A phenylalanine stands on a helix of the target, a bacterial HotDog ACOT-type domain-containing protein, with a glutamate one turn away and a strand close by. The binder is a nanobody, numbered sequentially along its chain.

Target sequence: MEPIVSVTQHLVKSEDLNHHGTLYAGRTAEWFVEAGFIATAKVVPPEQIVCLQIHGMSFTSPVRRGEIVTFKGKVILTGKSRLITFVEMSASDRPVVKGFITFVNVNAEGKPLPHGVTIEPVTPEDIALQEEARKL

Starting nanobody: QVQLQESGGGLVQAGGSLRLSCKASGITFPFFFTTWYRQAPGKERELVALITSSGTTLTVDSVKGRFTISRDNVQNTVYLEMNNLKPEDTAVYYCNAKQFGAVESYWGQGTQVTVSS

Structure prediction before any mutation:
Amino acid sequence: MEPIVSVTQHLVKSEDLNHHGTLYAGRTAEWFVEAGFIATAKVVPPEQIVCLQIHGMSFTSPVRRGEIVTFKGKVILTGKSRLITFVEMSASDRPVVKGFITFVNVNAEGKPLPHGVTIEPVTPEDIALQEEARKL
Amino acid sequence: QVQLQESGGGLVQAGGSLRLSCKASGITFPFFFTTWYRQAPGKERELVALITSSGTTLTVDSVKGRFTISRDNVQNTVYLEMNNLKPEDTAVYYCNAKQFGAVESYWGQGTQVTVSS
């Protein structure tokens, strides 16, 4: 299947801020993982999804109260039971965070379960992302 | 002890509305993501909608614009508002709750929704 883009958004509120008045990194990480989870839930049942690894997050600029953050997520590479999801976040259209998350499709006992999904990227950007994901 | 209790199912005419409830004890929304599934006779259980711990939602295309998932943290209850019901919506509806890092999830007993033409 071709990659399916999932979009989620959050308004940055006072409760989301650190003591410096910018978006708390922990809140960003929560939203980042949830965005990856939602994108992955479009290809496998959500109760079968376990997060195995967040491959890193680099924060390139602060985000302020009142900004709208937009997360885009998509499953970009699969193994037998694994799904590697790419997530990127922007604030007011400027890129802020991106990274890969590995999820696993599991049965009721938590053992890896084959999902039968294959991702076939068609755009140059998605092809490059898939090649990057293969190195994880 | 974790328990999920669905309610609000029943028989309704096509075009009608129902609101399903999933009330939890032993867990506290929003610490879990909560999913509504449905299963029609002879069919596989299928996803309908989910709500994450932060309140972000996903609704499948077949019910988009007709069904809405929401959460009331005071009543510790997740809802599925179902509008413009069709005979193909007839199924047993189940709620499921799970944390991201957990292997185990919790299921309700299911509530029957029957839509007559």

Every structure and outcome here is computed rather than measured, with each mutation judged by how a model rates the interface. The starting nanobody has no reliable modelled placement on the target. Each variant is compared with the working design, the best so far.

## Variant 1

Problem: What do Phe33Trp and Thr35Arg do in CDR1, where neither original residue has a known partner?

Solution: Predicted affinity is lower. The larger side chains bring no dependable pose, so contacts cannot explain the drop.

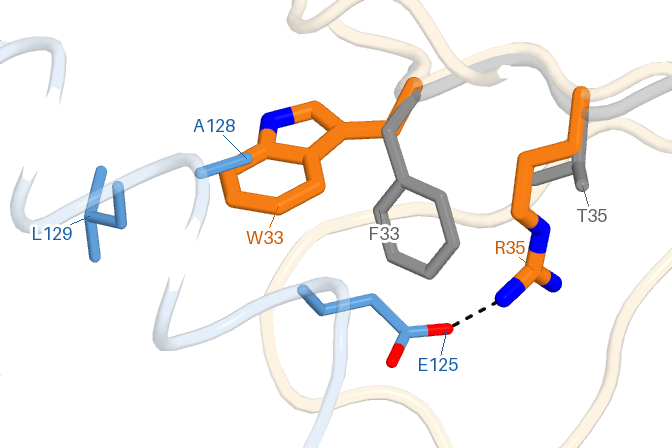
Phe33Trp and Thr35Arg are overlaid near target Glu125, Ala128 and Leu129, with old side chains gray, new ones orange and target residues blue. Throughout, dashed lines are the polar contacts of just the one model drawn; the description keeps to bonds found in a majority of the models.

## Variant 2

Problem: With no contacts established at either position, how do Ser54Ala in CDR2 and Ser105Pro in CDR3 fare?

Solution: Removing these two hydroxyls lowers predicted affinity. The placement stays uncertain, and so does the cause.

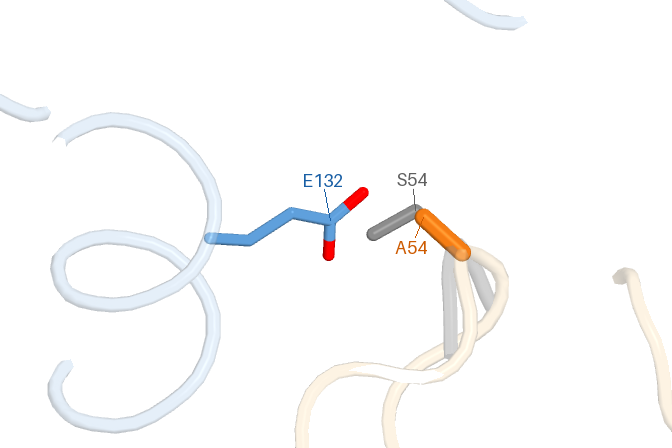
Ser54Ala is overlaid near target Glu132.

## Variant 3

Problem: Ser53 and Ser54 in CDR2 and Phe100 in CDR3 have no defined partners. What follows from Ser53His, Ser54Tyr and Phe100Ile?

Solution: Predicted affinity falls, and the model still cannot settle the nanobody in place.

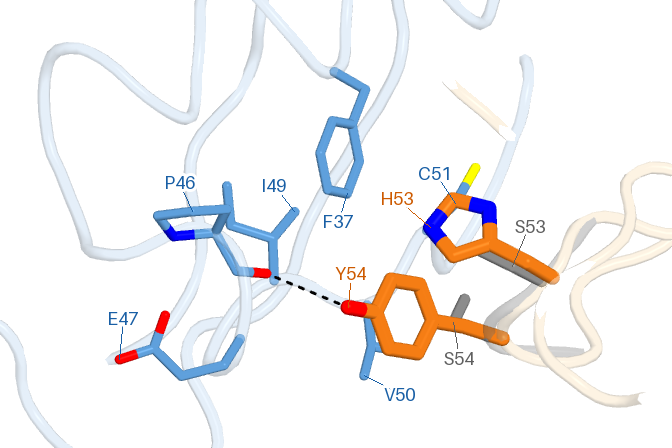
Ser53His and Ser54Tyr are overlaid near target Phe37, Pro46, Glu47 and Cys51.

## Variant 4

Problem: What happens with Thr35Asp in CDR1 plus Leu50Val and Ser53Arg in CDR2, all at positions without known contacts?

Solution: The variant has lower predicted affinity and no trustworthy pose to show why. The starting sequence remains the working design.

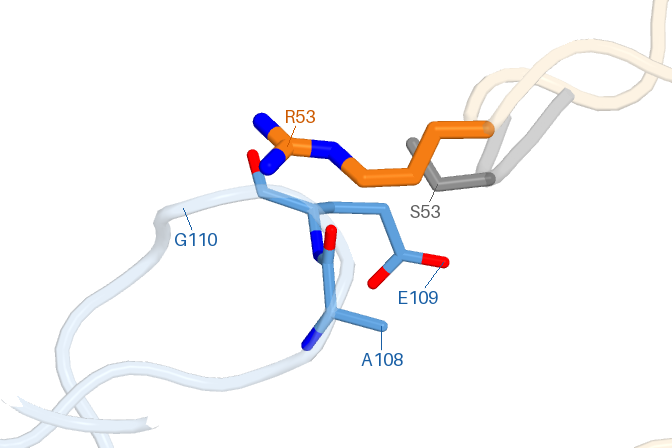
Ser53Arg is overlaid near target Ala108, Glu109 and Gly110.

## Variant 5

Problem: Neither Phe29 in CDR1 nor Phe100 in CDR3 has an established contact. What do Phe29Leu and Phe100Met do?

Solution: Predicted affinity is higher, a clear pose appears, and both mutations are kept. Met100 rests against target Val33, Glu34, Phe37 and Cys51, and its backbone hydrogen-bonds to that of Cys51. Leu29 makes no consistent contact. Flexible methionine may fit between helix and strand better than a rigid ring, though neither mutation is tested alone.

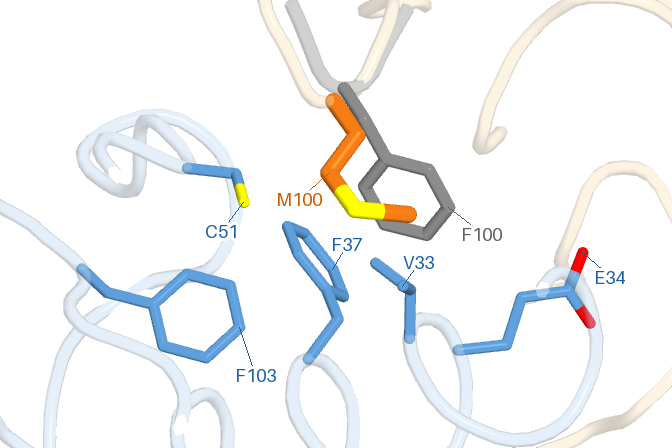
Phe100Met is shown with target Val33, Glu34, Phe37 and Cys51.

## Variant 6

Problem: Phe33 lies against target Glu34 and Phe37, and Thr56 in CDR2 against target Thr8 and Ile38. How do Phe33Asp and Thr56Ser fare?

Solution: Predicted affinity drops sharply, and the pose becomes uncertain. Aspartate would remove aromatic packing and put a negative charge beside target Glu34, a plausible cause, though two residues change at once.

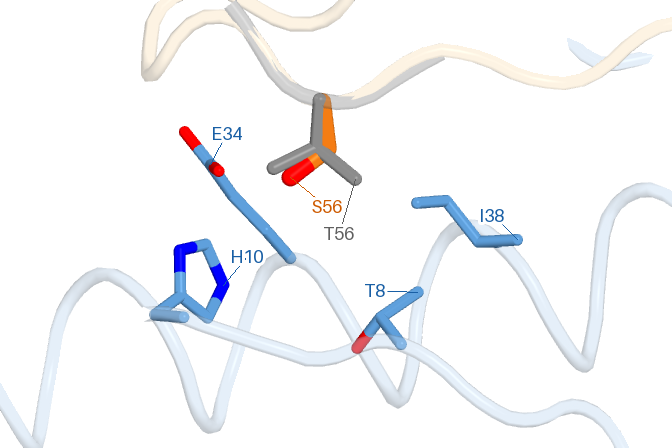
Thr56Ser is overlaid on the earlier pose near target Thr8, His10, Glu34 and Ile38.

## Variant 7

Problem: Asn96, at the base of CDR3, only grazes target Glu47. What is the effect of Asn96Arg?

Solution: Predicted affinity is far lower, with no reliable placement. Although arginine could pair with glutamate, its long side chain may not fit here.

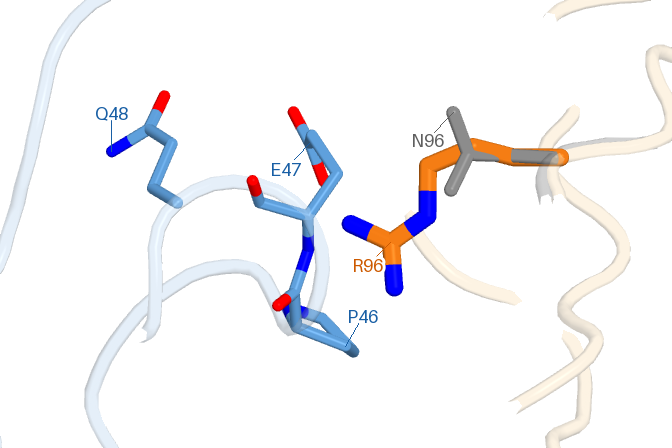
Asn96Arg is overlaid on the earlier pose near target Pro46, Glu47 and Gln48.

## Variant 8

Problem: Asn96 brushes target Glu47, while Val103 in CDR3 leans on target Gly110. What comes of Asn96Glu with Val103Thr?

Solution: A large fall in predicted affinity follows, and the pose is lost. Both charges have now fared badly at 96, suggesting trouble with long, charged side chains, although the more polar Thr103 may contribute.

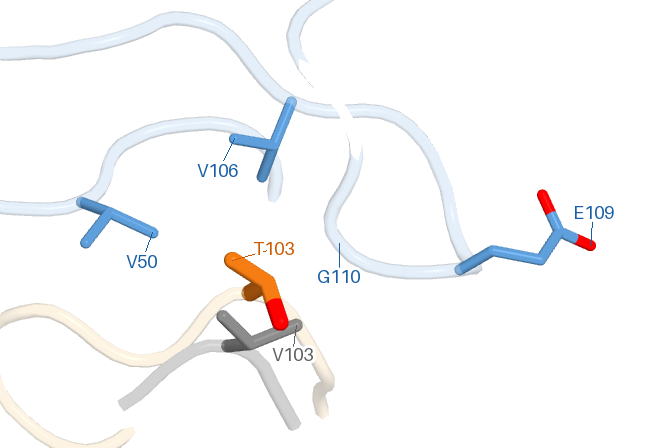
Val103Thr is overlaid on the earlier pose near target Val50, Glu109 and Gly110.

## Variant 9

Problem: Gly101 in CDR3 lightly touches target Val50 and Cys51. What does Gly101Ala change?

Solution: Predicted affinity is much higher, and Ala101 joins the working design. It touches the same residues just as lightly, so contacts do not explain the gain. Alanine restricts the backbone more than glycine and may steady the loop where Met100 meets the target strand.

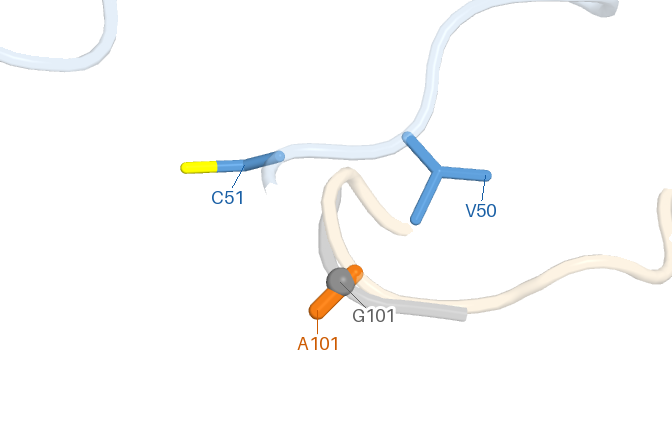
Gly101Ala is shown with target Val50 and Cys51.

## Variant 10

Problem: In CDR2, Thr52 hydrogen-bonds to target Glu34 and packs against Glu34 and Ile38, while Leu58 meets target Ile38 and Lys42. How do Thr52Tyr and Leu58Tyr fare?

Solution: The pair gives far lower predicted affinity and no dependable pose. One or both rings probably crowd the target helix, and the threonine hydroxyl is gone.

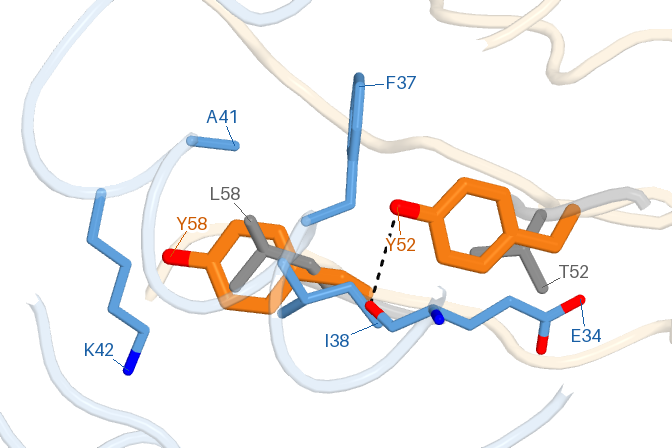
Thr52Tyr and Leu58Tyr are shown with target Glu34, Ile38 and Lys42.

## Variant 11

Problem: Thr52 bonds to target Glu34, and in CDR3 Lys98 lies along target Glu47 and Ala102 skims target Val50. What do Thr52Pro, Lys98Leu and Ala102Pro do?

Solution: Predicted affinity falls steeply, leaving the placement unresolved. A hydroxyl and a positive charge disappear beside target glutamates, and prolines constrain two loops. Any of these could be responsible.

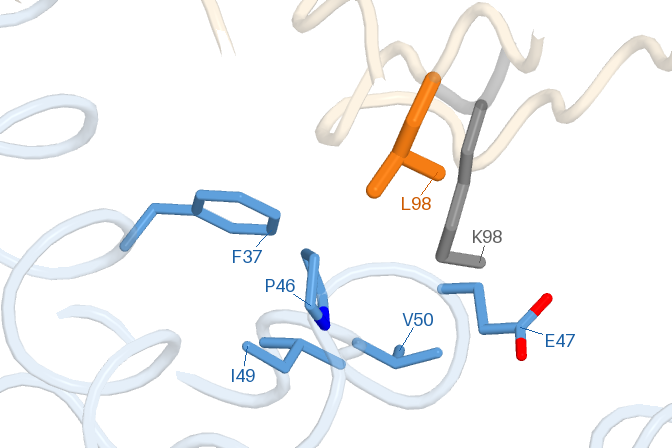
Lys98Leu is shown with target Phe37, Pro46, Glu47 and Ile49.

## Variant 12

Problem: Thr56 sits against target Thr8 and Ile38. What does Thr56Ser do alone?

Solution: Predicted affinity is about the same, and the working design stays. Ser56 lightly touches target His10, Glu34 and Ile38, while the backbone of binder Ser53 gains a hydrogen bond to Glu34. The methyl group seems dispensable, which points to Phe33Asp as the problem in variant 6.

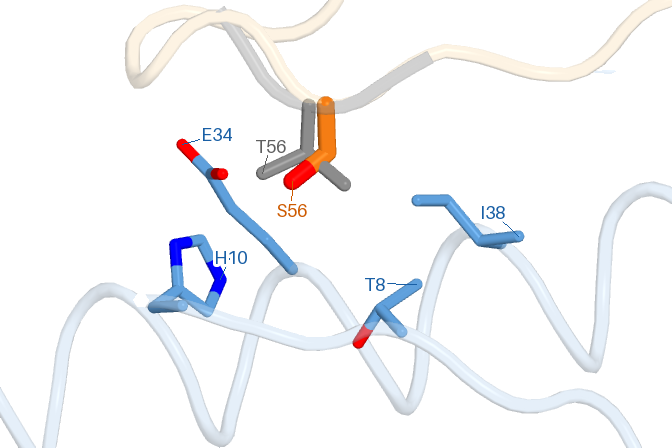
Thr56Ser is shown with target Thr8, His10, Glu34 and Ile38.

## Variant 13

Problem: Thr56 contacts target Thr8 and Ile38, and Met100 contacts target Val33, Glu34, Phe37 and Cys51. What if Thr56Ser comes with Met100Ala?

Solution: Predicted affinity hardly moves, and neither mutation is adopted. Ala100 retains the contact with target Phe37 and the backbone bond to Cys51. Ser56 hydrogen-bonds to target His10, Lys98 bonds to the backbone of target Ile49, and Leu58 reaches target Ala41. These gains may offset the lost packing, or the backbone at 100 may matter more than its side chain.

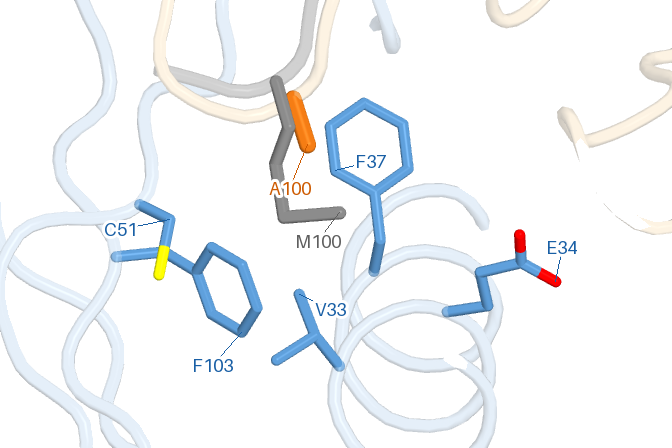
Met100Ala is shown with target Val33, Glu34, Phe37 and Cys51.

## Variant 14

Problem: Pro30 in CDR1 and Thr57 in CDR2 make no lasting contact, while Thr56 meets target Thr8 and Ile38. What comes of Pro30Arg, Thr56Ser and Thr57Ile?

Solution: Predicted affinity rises, and all three are carried forward. Arg30 grazes target Glu30, Ile57 grazes target Ile38, and Ser56 hydrogen-bonds to target His10. Binder Ser53 and Lys98 gain bonds to target Glu34 and the Ile49 backbone, respectively. Since Thr56Ser alone is neutral, the gain probably needs one or both of its companions, perhaps through charge attraction or loop shape.

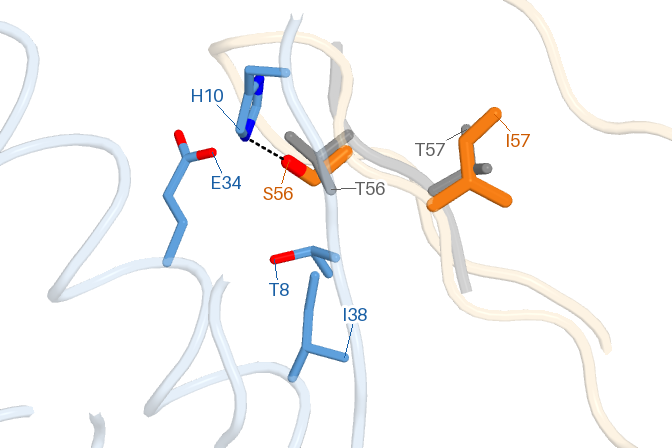
Thr56Ser and Thr57Ile are shown with target Thr8, His10, Glu34 and Ile38.

## Variant 15

Problem: Ser56 bonds to target His10, and Lys98 lies along target Glu47 and bonds to the Ile49 backbone. How do Ser56Phe and Lys98Arg fare?

Solution: Predicted affinity is much lower. Phe56 packs against target Thr8 and Ile38, and Arg98 bonds to the backbones of target Pro46, Glu47 and Ile49. However, binder Tyr37 loses its bond to the Glu47 backbone, Ser54 and Met100 lose packing on target Glu30 and Cys51, and Arg30 nears the like-charged target Arg27. The bulkier pair seems to shift the nanobody.

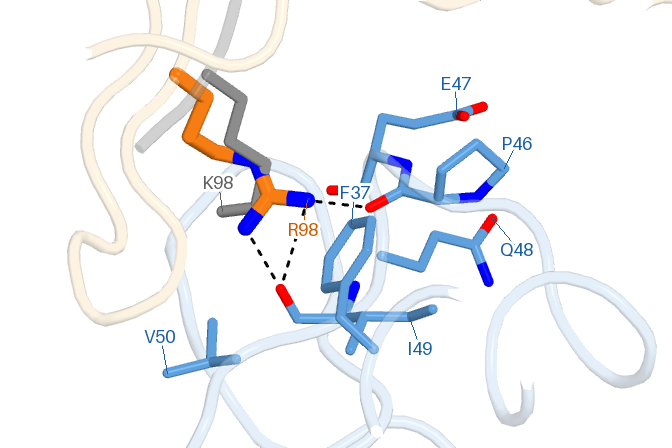
Lys98Arg is shown with target Pro46, Glu47 and Ile49.

## Variant 16

Problem: Thr35 just reaches target Pro46, and Ser56 bonds to target His10. What do Thr35Ser and Ser56Glu do?

Solution: They lower predicted affinity. Ser35 still brushes Pro46, and Glu56 keeps the His10 bond while packing against target Thr8, His10 and Ile38. Binder Leu50 moves from target Pro46 to Phe37. That shift, or added negative charge near target Glu34, may be the cost.

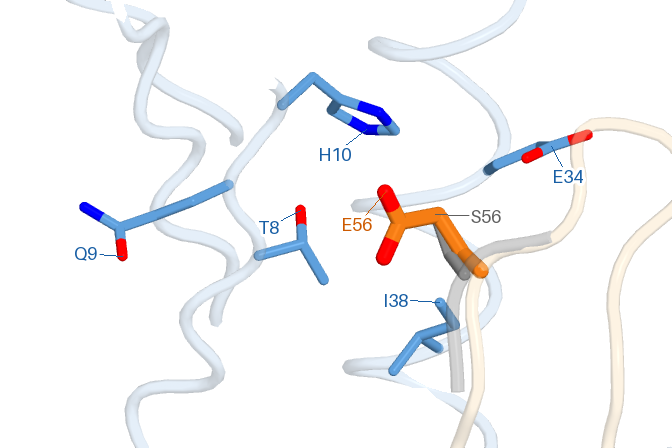
Ser56Glu is shown with target Thr8, His10, Glu34 and Ile38.

## Variant 17

Problem: Phe33 and Met100 both cover target Glu34 and Phe37, and Met100 also reaches target Val33 and Cys51. What follows from Phe33Gly with Met100Leu?

Solution: Predicted affinity declines. Gly33 makes no stable contact, though Leu50 now touches target Phe37. Leu100 keeps its packing on Val33 and Phe37 and the backbone bond to Cys51. Because position 100 tolerates alanine, the missing ring at 33 is the likelier cause.

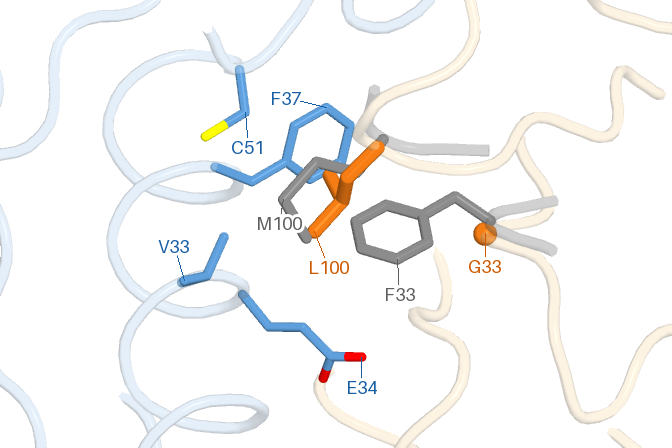
Phe33Gly and Met100Leu are shown with target Val33, Glu34, Phe37 and Cys51.

## Variant 18

Problem: Thr52 bonds to target Glu34, Ser56 bonds to target His10, and Ser105 skims target Glu47. How do Thr52Leu, Ser56Pro and Ser105Thr fare?

Solution: Predicted affinity ends up far lower. Leu52 packs against target Glu34, Phe37 and Ile38, and Pro56 against target Thr8 and His10, but both hydrogen bonds vanish. Thr105 still skims Glu47. Binder Phe33 slides from target Glu34 to Pro46, and Met100 loses its packing on Cys51. Nonpolar contact seems a poor substitute for the CDR2 hydroxyls.

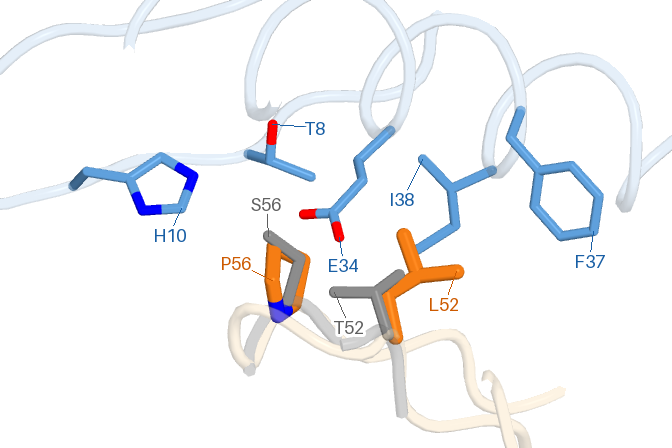
Thr52Leu and Ser56Pro are shown with target Thr8, His10, Glu34, Phe37 and Ile38.

## What the target wants

The best design is variant 14, with far higher predicted affinity than the start and a confidently modelled interface. It carries Phe29Leu, Pro30Arg, Thr56Ser, Thr57Ile, Phe100Met and Gly101Ala.

Final nanobody: QVQLQESGGGLVQAGGSLRLSCKASGITLRFFFTTWYRQAPGKERELVALITSSGSILTVDSVKGRFTISRDNVQNTVYLEMNNLKPEDTAVYYCNAKQMAAVESYWGQGTQVTVSS

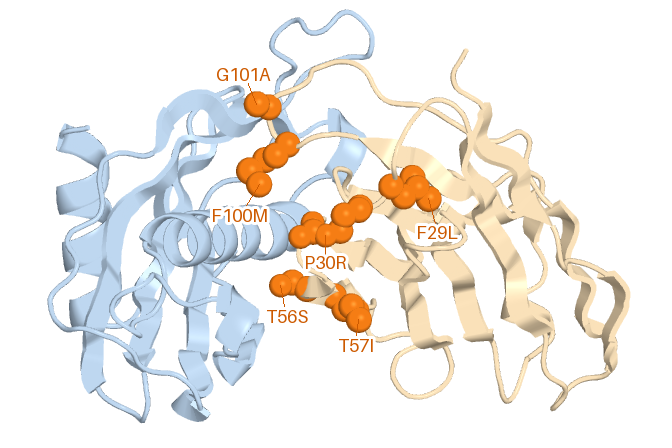
The whole complex is shown with the target pale blue, the binder pale orange and side chains that differ from the start as orange spheres.

The predictions favor nonpolar cover for target Phe37, supplied by binder Phe33 and Met100, and small hydroxyl residues around target Glu34, supplied by Thr52, Ser53 and Ser54. Position 56 suits serine or threonine beside target His10, and Leu58 rests on target Ala41 and Lys42.

In CDR3, they favor a backbone bond from position 100 to target Cys51, with methionine or alanine at 100 and alanine rather than glycine at 101. Lys98 and framework Tyr37 and Trp107 surround target Glu47, while Leu47 and Leu50 cover target Pro46.

The predictions disfavor arginine at 96. From variants with several mutations, they also caution against glutamate at 96, losing the ring at 33, replacing Thr52 or Lys98, and adding bulk at 56 or 58.